A helical minibinder for bacterial AmmeMemoRadiSam system protein A

The starting design is a 65-residue, three-helix minibinder that sits against a mixed surface of helices, strands and loops on its target, bacterial AmmeMemoRadiSam system protein A. Every structure and effect on binding described here comes from computation, with nothing measured experimentally.

Target sequence: MLNEKQGNILLRLARQTIAKHLNLPVSEPVEEVELADPGLQAKRGVFVTLNKHGALRGCIGSLVGQESIIDGVRRHALNAAFHDSRFPPVTADEVPSLRIDVSVLSEPRPLEYRDDQDLVRKLRPHVDGVILRAPGGAGATFLPQVWDQLPDPQLFLSRLCLKAGLPQMAWQSGQLEIDTYQVQHFEEKE

Starting binder: DELTPEEREEFNEERDEFLEEFRNLESPEEYRELKEELQELARKFPAADAQRVLNRLWMQYFQFQ

The binder uses two patches. Around the turn between its first two helices, Phe22, Leu25, Pro28 and Tyr31 cover target Leu150, Arg159, Leu162 and their neighbours. From the third helix, Met59 meets target Phe47 and Cys59, while Gln60 and Tyr61 lie along target Gln145, Val146 and Gln149. The binder's tail extends this second patch: Phe64 rests among target Phe47, Gly61, Leu63 and Leu143, and Gln65 hydrogen bonds to the target backbone. Each trial modifies the template, meaning the best design so far.

Trial 1 makes S27V/P28D/M59Y, and the modelled interaction gets much weaker. The variant cannot be placed reliably on the target. Binder Pro28 normally lies against target Leu162, Gly165 and Leu166, a nonpolar patch that probably suits aspartate poorly, but the three replacements cannot be judged separately.

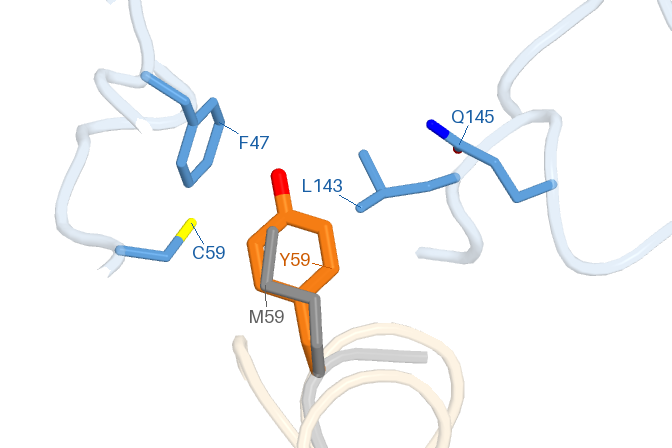
M59Y is shown with the old side chain in gray, the new one in orange, and target Phe47, Cys59, Leu143 and Gln145 in blue. Only one of the repeated predictions is pictured each time, with dashes for its possible hydrogen bonds; only those that persist from model to model count as bonds in the text.

In trial 2, M59F alone is predicted to be tolerated, with no clear gain. The ring keeps methionine's contacts with target Phe47 and Cys59 and also reaches Leu143. The site seems to accept either hydrophobic side chain, and the starting design remains the template.

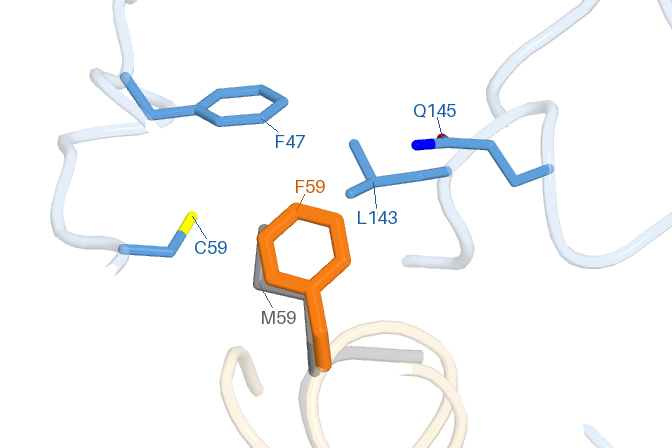
M59F is shown beside target Phe47, Cys59, Leu143 and Gln145.

Trial 3, L19M/F22E/E26R, is predicted to be severely damaging. No dependable binding arrangement emerges. A likely contributor is the loss of binder Phe22, whose ring covers target Leu150 and Arg159. Glutamate might pair with the arginine, but it offers little nonpolar surface to the leucine.

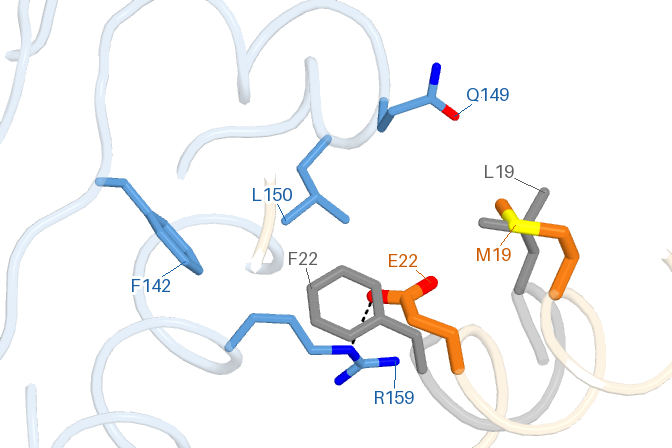
F22E and L19M appear with target Phe142, Gln149, Leu150 and Arg159.

With R23Y/R52E/M59F in trial 4, the modelled interaction gets stronger. Binder Tyr23 retains the backbone hydrogen bond to target Arg159 and adds packing against Leu155. Binder Glu52 touches target Ala55 as the arginine did, and binder Phe59 contacts target Phe47, Cys59, Leu143 and Gln145. Since M59F alone changes little, the gain presumably involves one or both of the other replacements, perhaps together with it. All three enter the template.

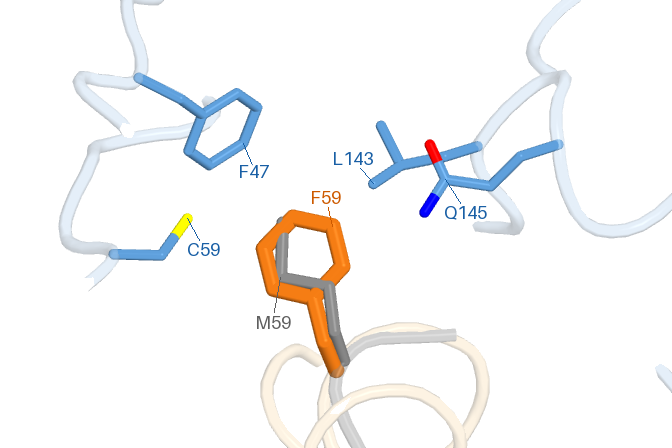
M59F is drawn among target Phe47, Cys59, Leu143 and Gln145.

Trial 5 introduces Q60L, which is predicted to be highly damaging. Binder Gln60 lies against target Gln145, and with leucine there the complex has no reliable geometry. The two side chains are similar in size, so the site probably needs the polar amide or the slimmer shape of glutamine.

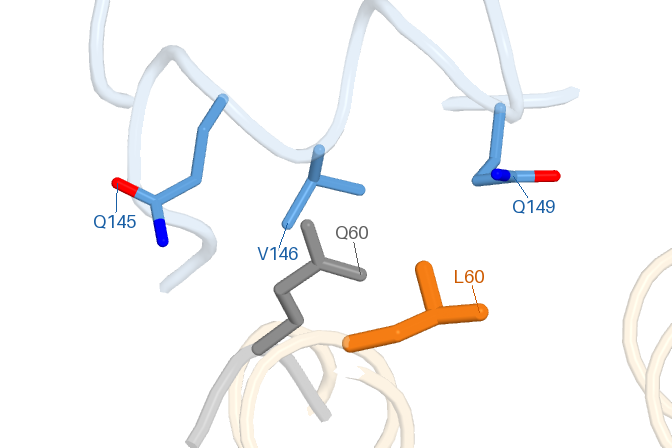
Q60L, laid onto the template's pose, is shown with target Gln145, Val146 and Gln149.

For trial 6, L19K/N24Y/F64W makes the modelled interaction far weaker. Binder positions 19 and 24 remain peripheral. Binder Trp64 keeps target Phe47 and Leu63 and adds Gly61 and Leu143, yet binder Phe59 loses target Gln145, and binder Gln65 loses its hydrogen bond to target Gly139. The larger ring may displace its neighbours, although this combination does not isolate it.

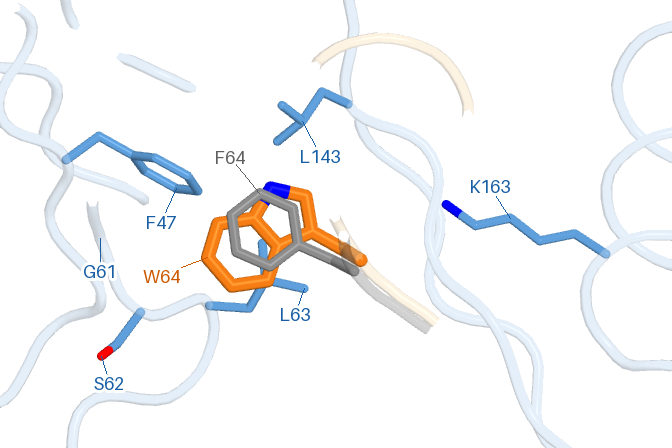
F64W is shown with target Phe47, Gly61, Ser62, Leu63, Leu143 and Lys163.

Trial 7 combines N55Q/Q63Y/Q65W and is predicted to be very damaging. Binder position 55 trades target Arg86 for Phe87, and a backbone hydrogen bond to target Lys163 passes from binder Phe64 to Tyr63. Binder Trp65 still engages that lysine but gives up the bonds to target Gly139 and Thr141. Detaching the tail from this stretch of backbone plausibly contributes to the loss.

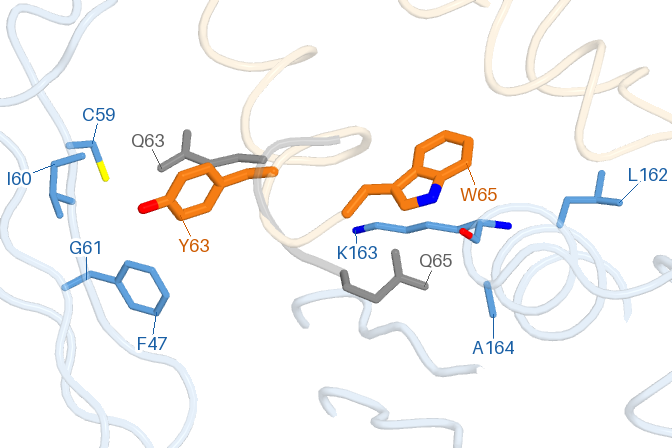
Q65W and Q63Y appear with target Phe47, Cys59 to Gly61, and Leu162 to Ala164.

In trial 8, F22L weakens the modelled interaction. Leucine preserves the backbone hydrogen bond to target Arg159 but loses the ring's packing against Leu150 and Arg159. Elsewhere, binder Tyr61 and Gln65 lose contacts while Asn55 gains a bond to target Arg86. Being hydrophobic is apparently not enough at position 22, where the ring's reach and flat face seem to matter.

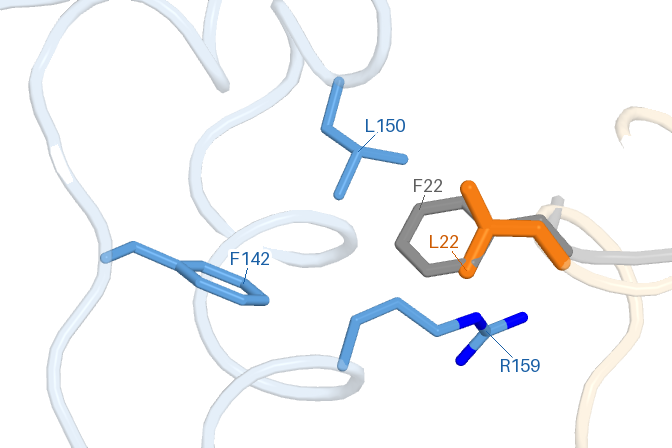
F22L is shown beside target Phe142, Leu150 and Arg159.

Trial 9 makes L25V/E26R/F59W, and the modelled interaction becomes much weaker. Binder Val25 gains packing with target Leu162 but loses the backbone bond to Arg159, while binder Arg26 brings a like charge close to that same arginine. Binder Trp59 exchanges target Leu143 and Gln145 for Ile60. Repulsion, the lost bond and the redirected ring could each contribute.

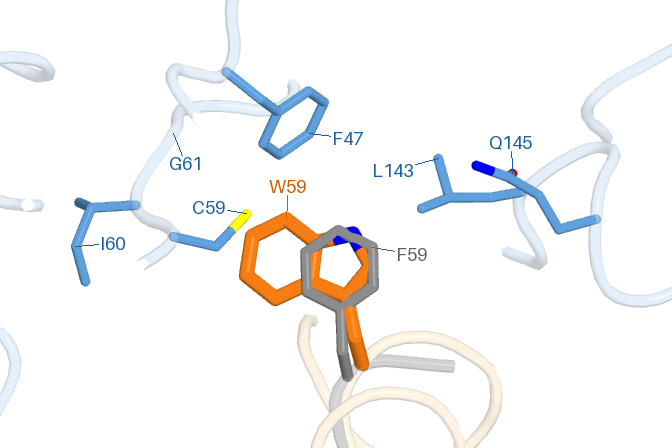
F59W is drawn with target Phe47, Cys59, Ile60, Gly61, Leu143 and Gln145.

L19Y, in trial 10, is predicted to be damaging. Binder Leu19 only grazes target Gln149 in the template, whereas tyrosine rests against it. The contacts do not explain the decline, and they show that touching more of the target need not help.

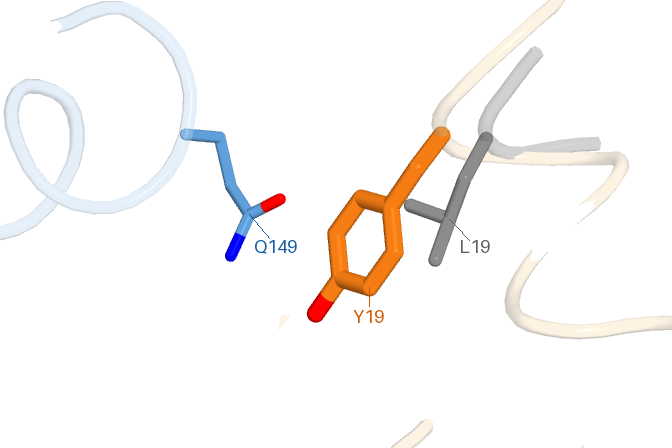
L19Y is shown next to target Gln149.

Trial 11 tests N24Y alone, and the modelled interaction is essentially unchanged. Either side chain merely brushes target Arg159, and binder Pro28 loses target Leu166 at no evident cost. The replacement is not kept, but it suggests that the damage in trial 6 owes more to L19K or F64W.

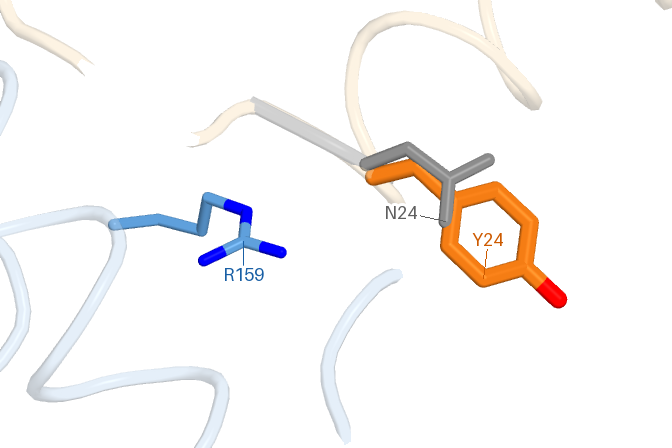
N24Y is shown next to target Arg159.

In trial 12, Y31E/E52F/F64I is predicted to be severely damaging. There is no trustworthy complex to inspect. The variant removes aromatic rings from both patches: binder Tyr31 from target Leu162 and Lys163, and binder Phe64 from target Phe47 and Leu63. Either loss could matter, as could the new ring at position 52.

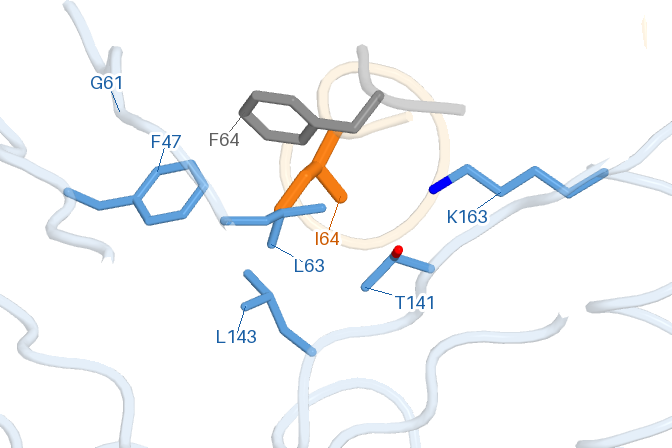
F64I appears with target Phe47, Gly61, Leu63, Thr141, Leu143 and Lys163.

With R56A in trial 13, the modelled interaction gets weaker. Neither arginine nor alanine at this binder position makes a persistent target contact, so the interface offers no direct explanation. An effect on the third helix or on overall charge is possible.

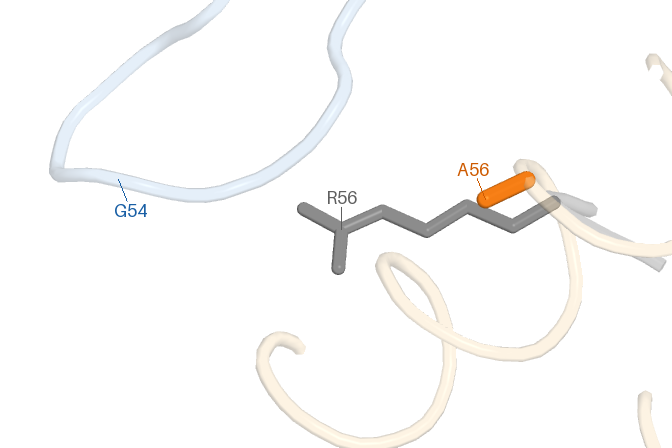
R56A is drawn with target Gly54.

Trial 14, E52R/N55G/Q60L, leaves the modelled interaction far weaker. The binder finds no convincing position. Glycine removes the side chain that binder Asn55 lays against target Leu56 and Arg86, and it may loosen the helix. However, Q60L causes a similar collapse alone, so little can be concluded about its companions.

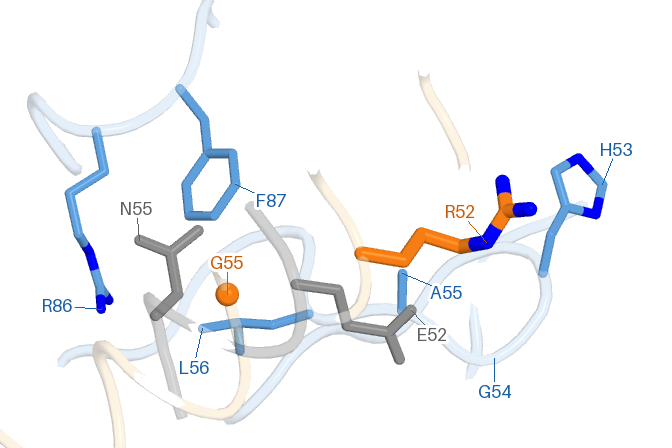
E52R and N55G are shown with target His53 to Leu56, Arg86 and Phe87.

Trial 15 brings Y23F/N55D/F64Y, a set predicted to be highly damaging. Again the placement is uncertain. In the template's geometry, binder Tyr64 would carry a hydroxyl toward nonpolar target Phe47 and Leu63, and binder Asp55 would put a charge beside target Leu56. Both could be costly to shield from water, and a contribution from Y23F cannot be excluded.

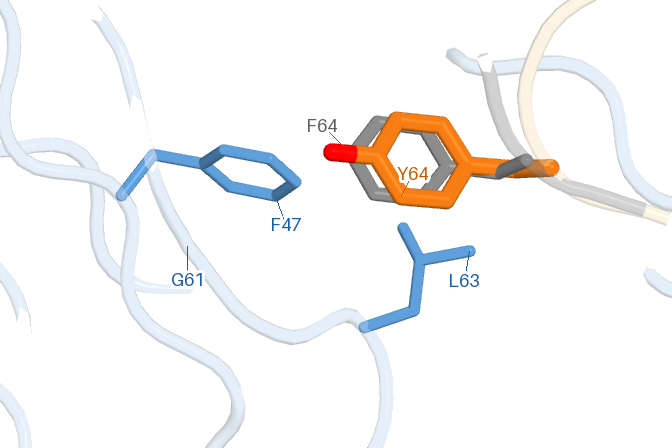
F64Y is shown beside target Phe47, Gly61 and Leu63.

In trial 16, Y61F is predicted to be advantageous. The ring keeps target Phe142, Val146 and Gln149 and now also reaches Leu150. Binder Leu57 gains packing with target Gln149, binder Gln60 bonds to the backbone of target Gln145, and binder Phe64 meets target Leu143, although binder Pro28 loses target Leu166. Removing the hydroxyl probably lets the ring settle into a mostly nonpolar site and draw its neighbours closer. This variant becomes the template.

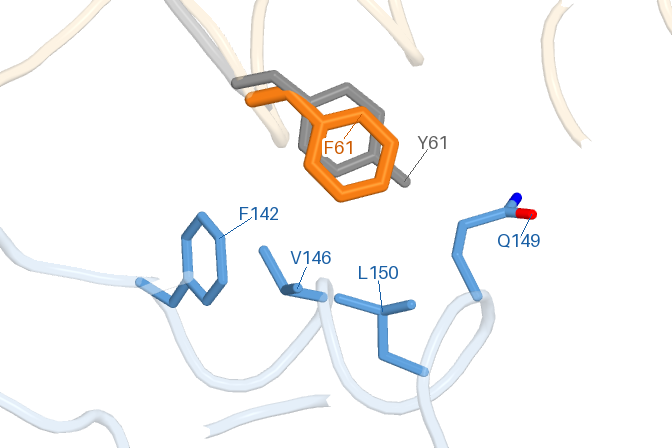
Y61F is drawn among target Phe142, Val146, Gln149 and Leu150.

Trial 17 makes Q65E, and the modelled interaction weakens. Binder Gln65 hydrogen bonds to the backbone of target Gly139, Thr141 and Lys163 and touches Ala140, whereas glutamate only leans on Lys163. The tail's contacts rearrange, and binder Phe61 loses target Phe142. Glutamate has nearly the same shape but cannot donate side-chain hydrogen bonds to backbone carbonyls, which likely explains the loss. The template keeps glutamine.

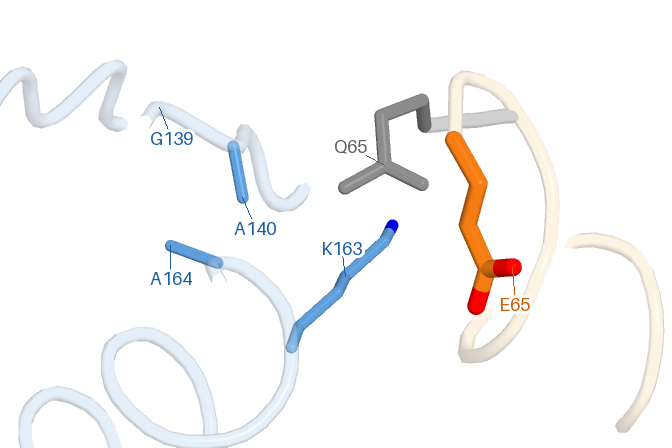
Q65E appears with target Gly139, Ala140, Lys163 and Ala164.

The best design overall is that of trial 16, which carries R23Y/R52E/M59F/Y61F. Its modelled interaction is much stronger than that of the starting design, and its interface is predicted with confidence.

Final binder: DELTPEEREEFNEERDEFLEEFYNLESPEEYRELKEELQELARKFPAADAQEVLNRLWFQFFQFQ

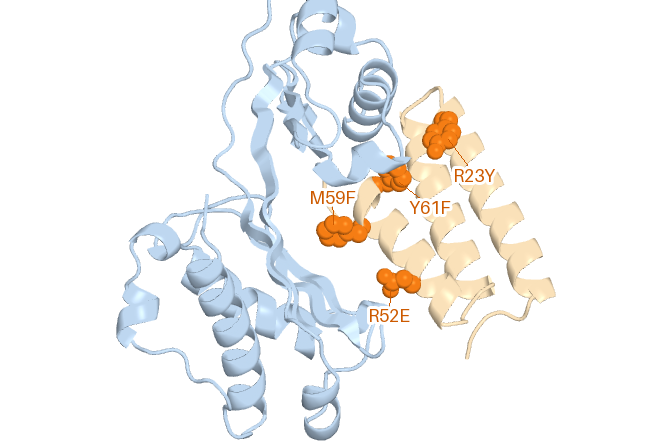
The final complex shows the target in pale blue, the binder in pale orange, and side chains that differ from the start as orange spheres.

For this target, the predictions favor a binder that lays plain aromatic rings on the nonpolar patches. Binder Phe22 covers target Leu150 and Arg159, where leucine falls short. Binder Phe61 suits target Phe142, Val146 and Leu150 better than tyrosine does. Binder Phe64 fits among target Phe47, Leu63 and Leu143, though its alternatives are tested only in combinations, and position 59 accepts methionine or phenylalanine. Binder Leu25, Pro28 and Tyr31 complete the packing around target Leu162, while Tyr23 and Glu52 on the binder are supported only as part of a set.

The predictions also favor neutral amides at binder Gln60, against target Gln145, and at binder Gln65, along the backbone of target Gly139 to Thr141. Binder Leu19 and Arg56 are worth keeping despite their slight or absent contacts. The clearest things to avoid are leucine at binder position 60, an acid at 65 and loss of the ring at 22. With less certainty, the same applies to tryptophan at 59, 64 or 65, and to added positive charge beside target Arg159.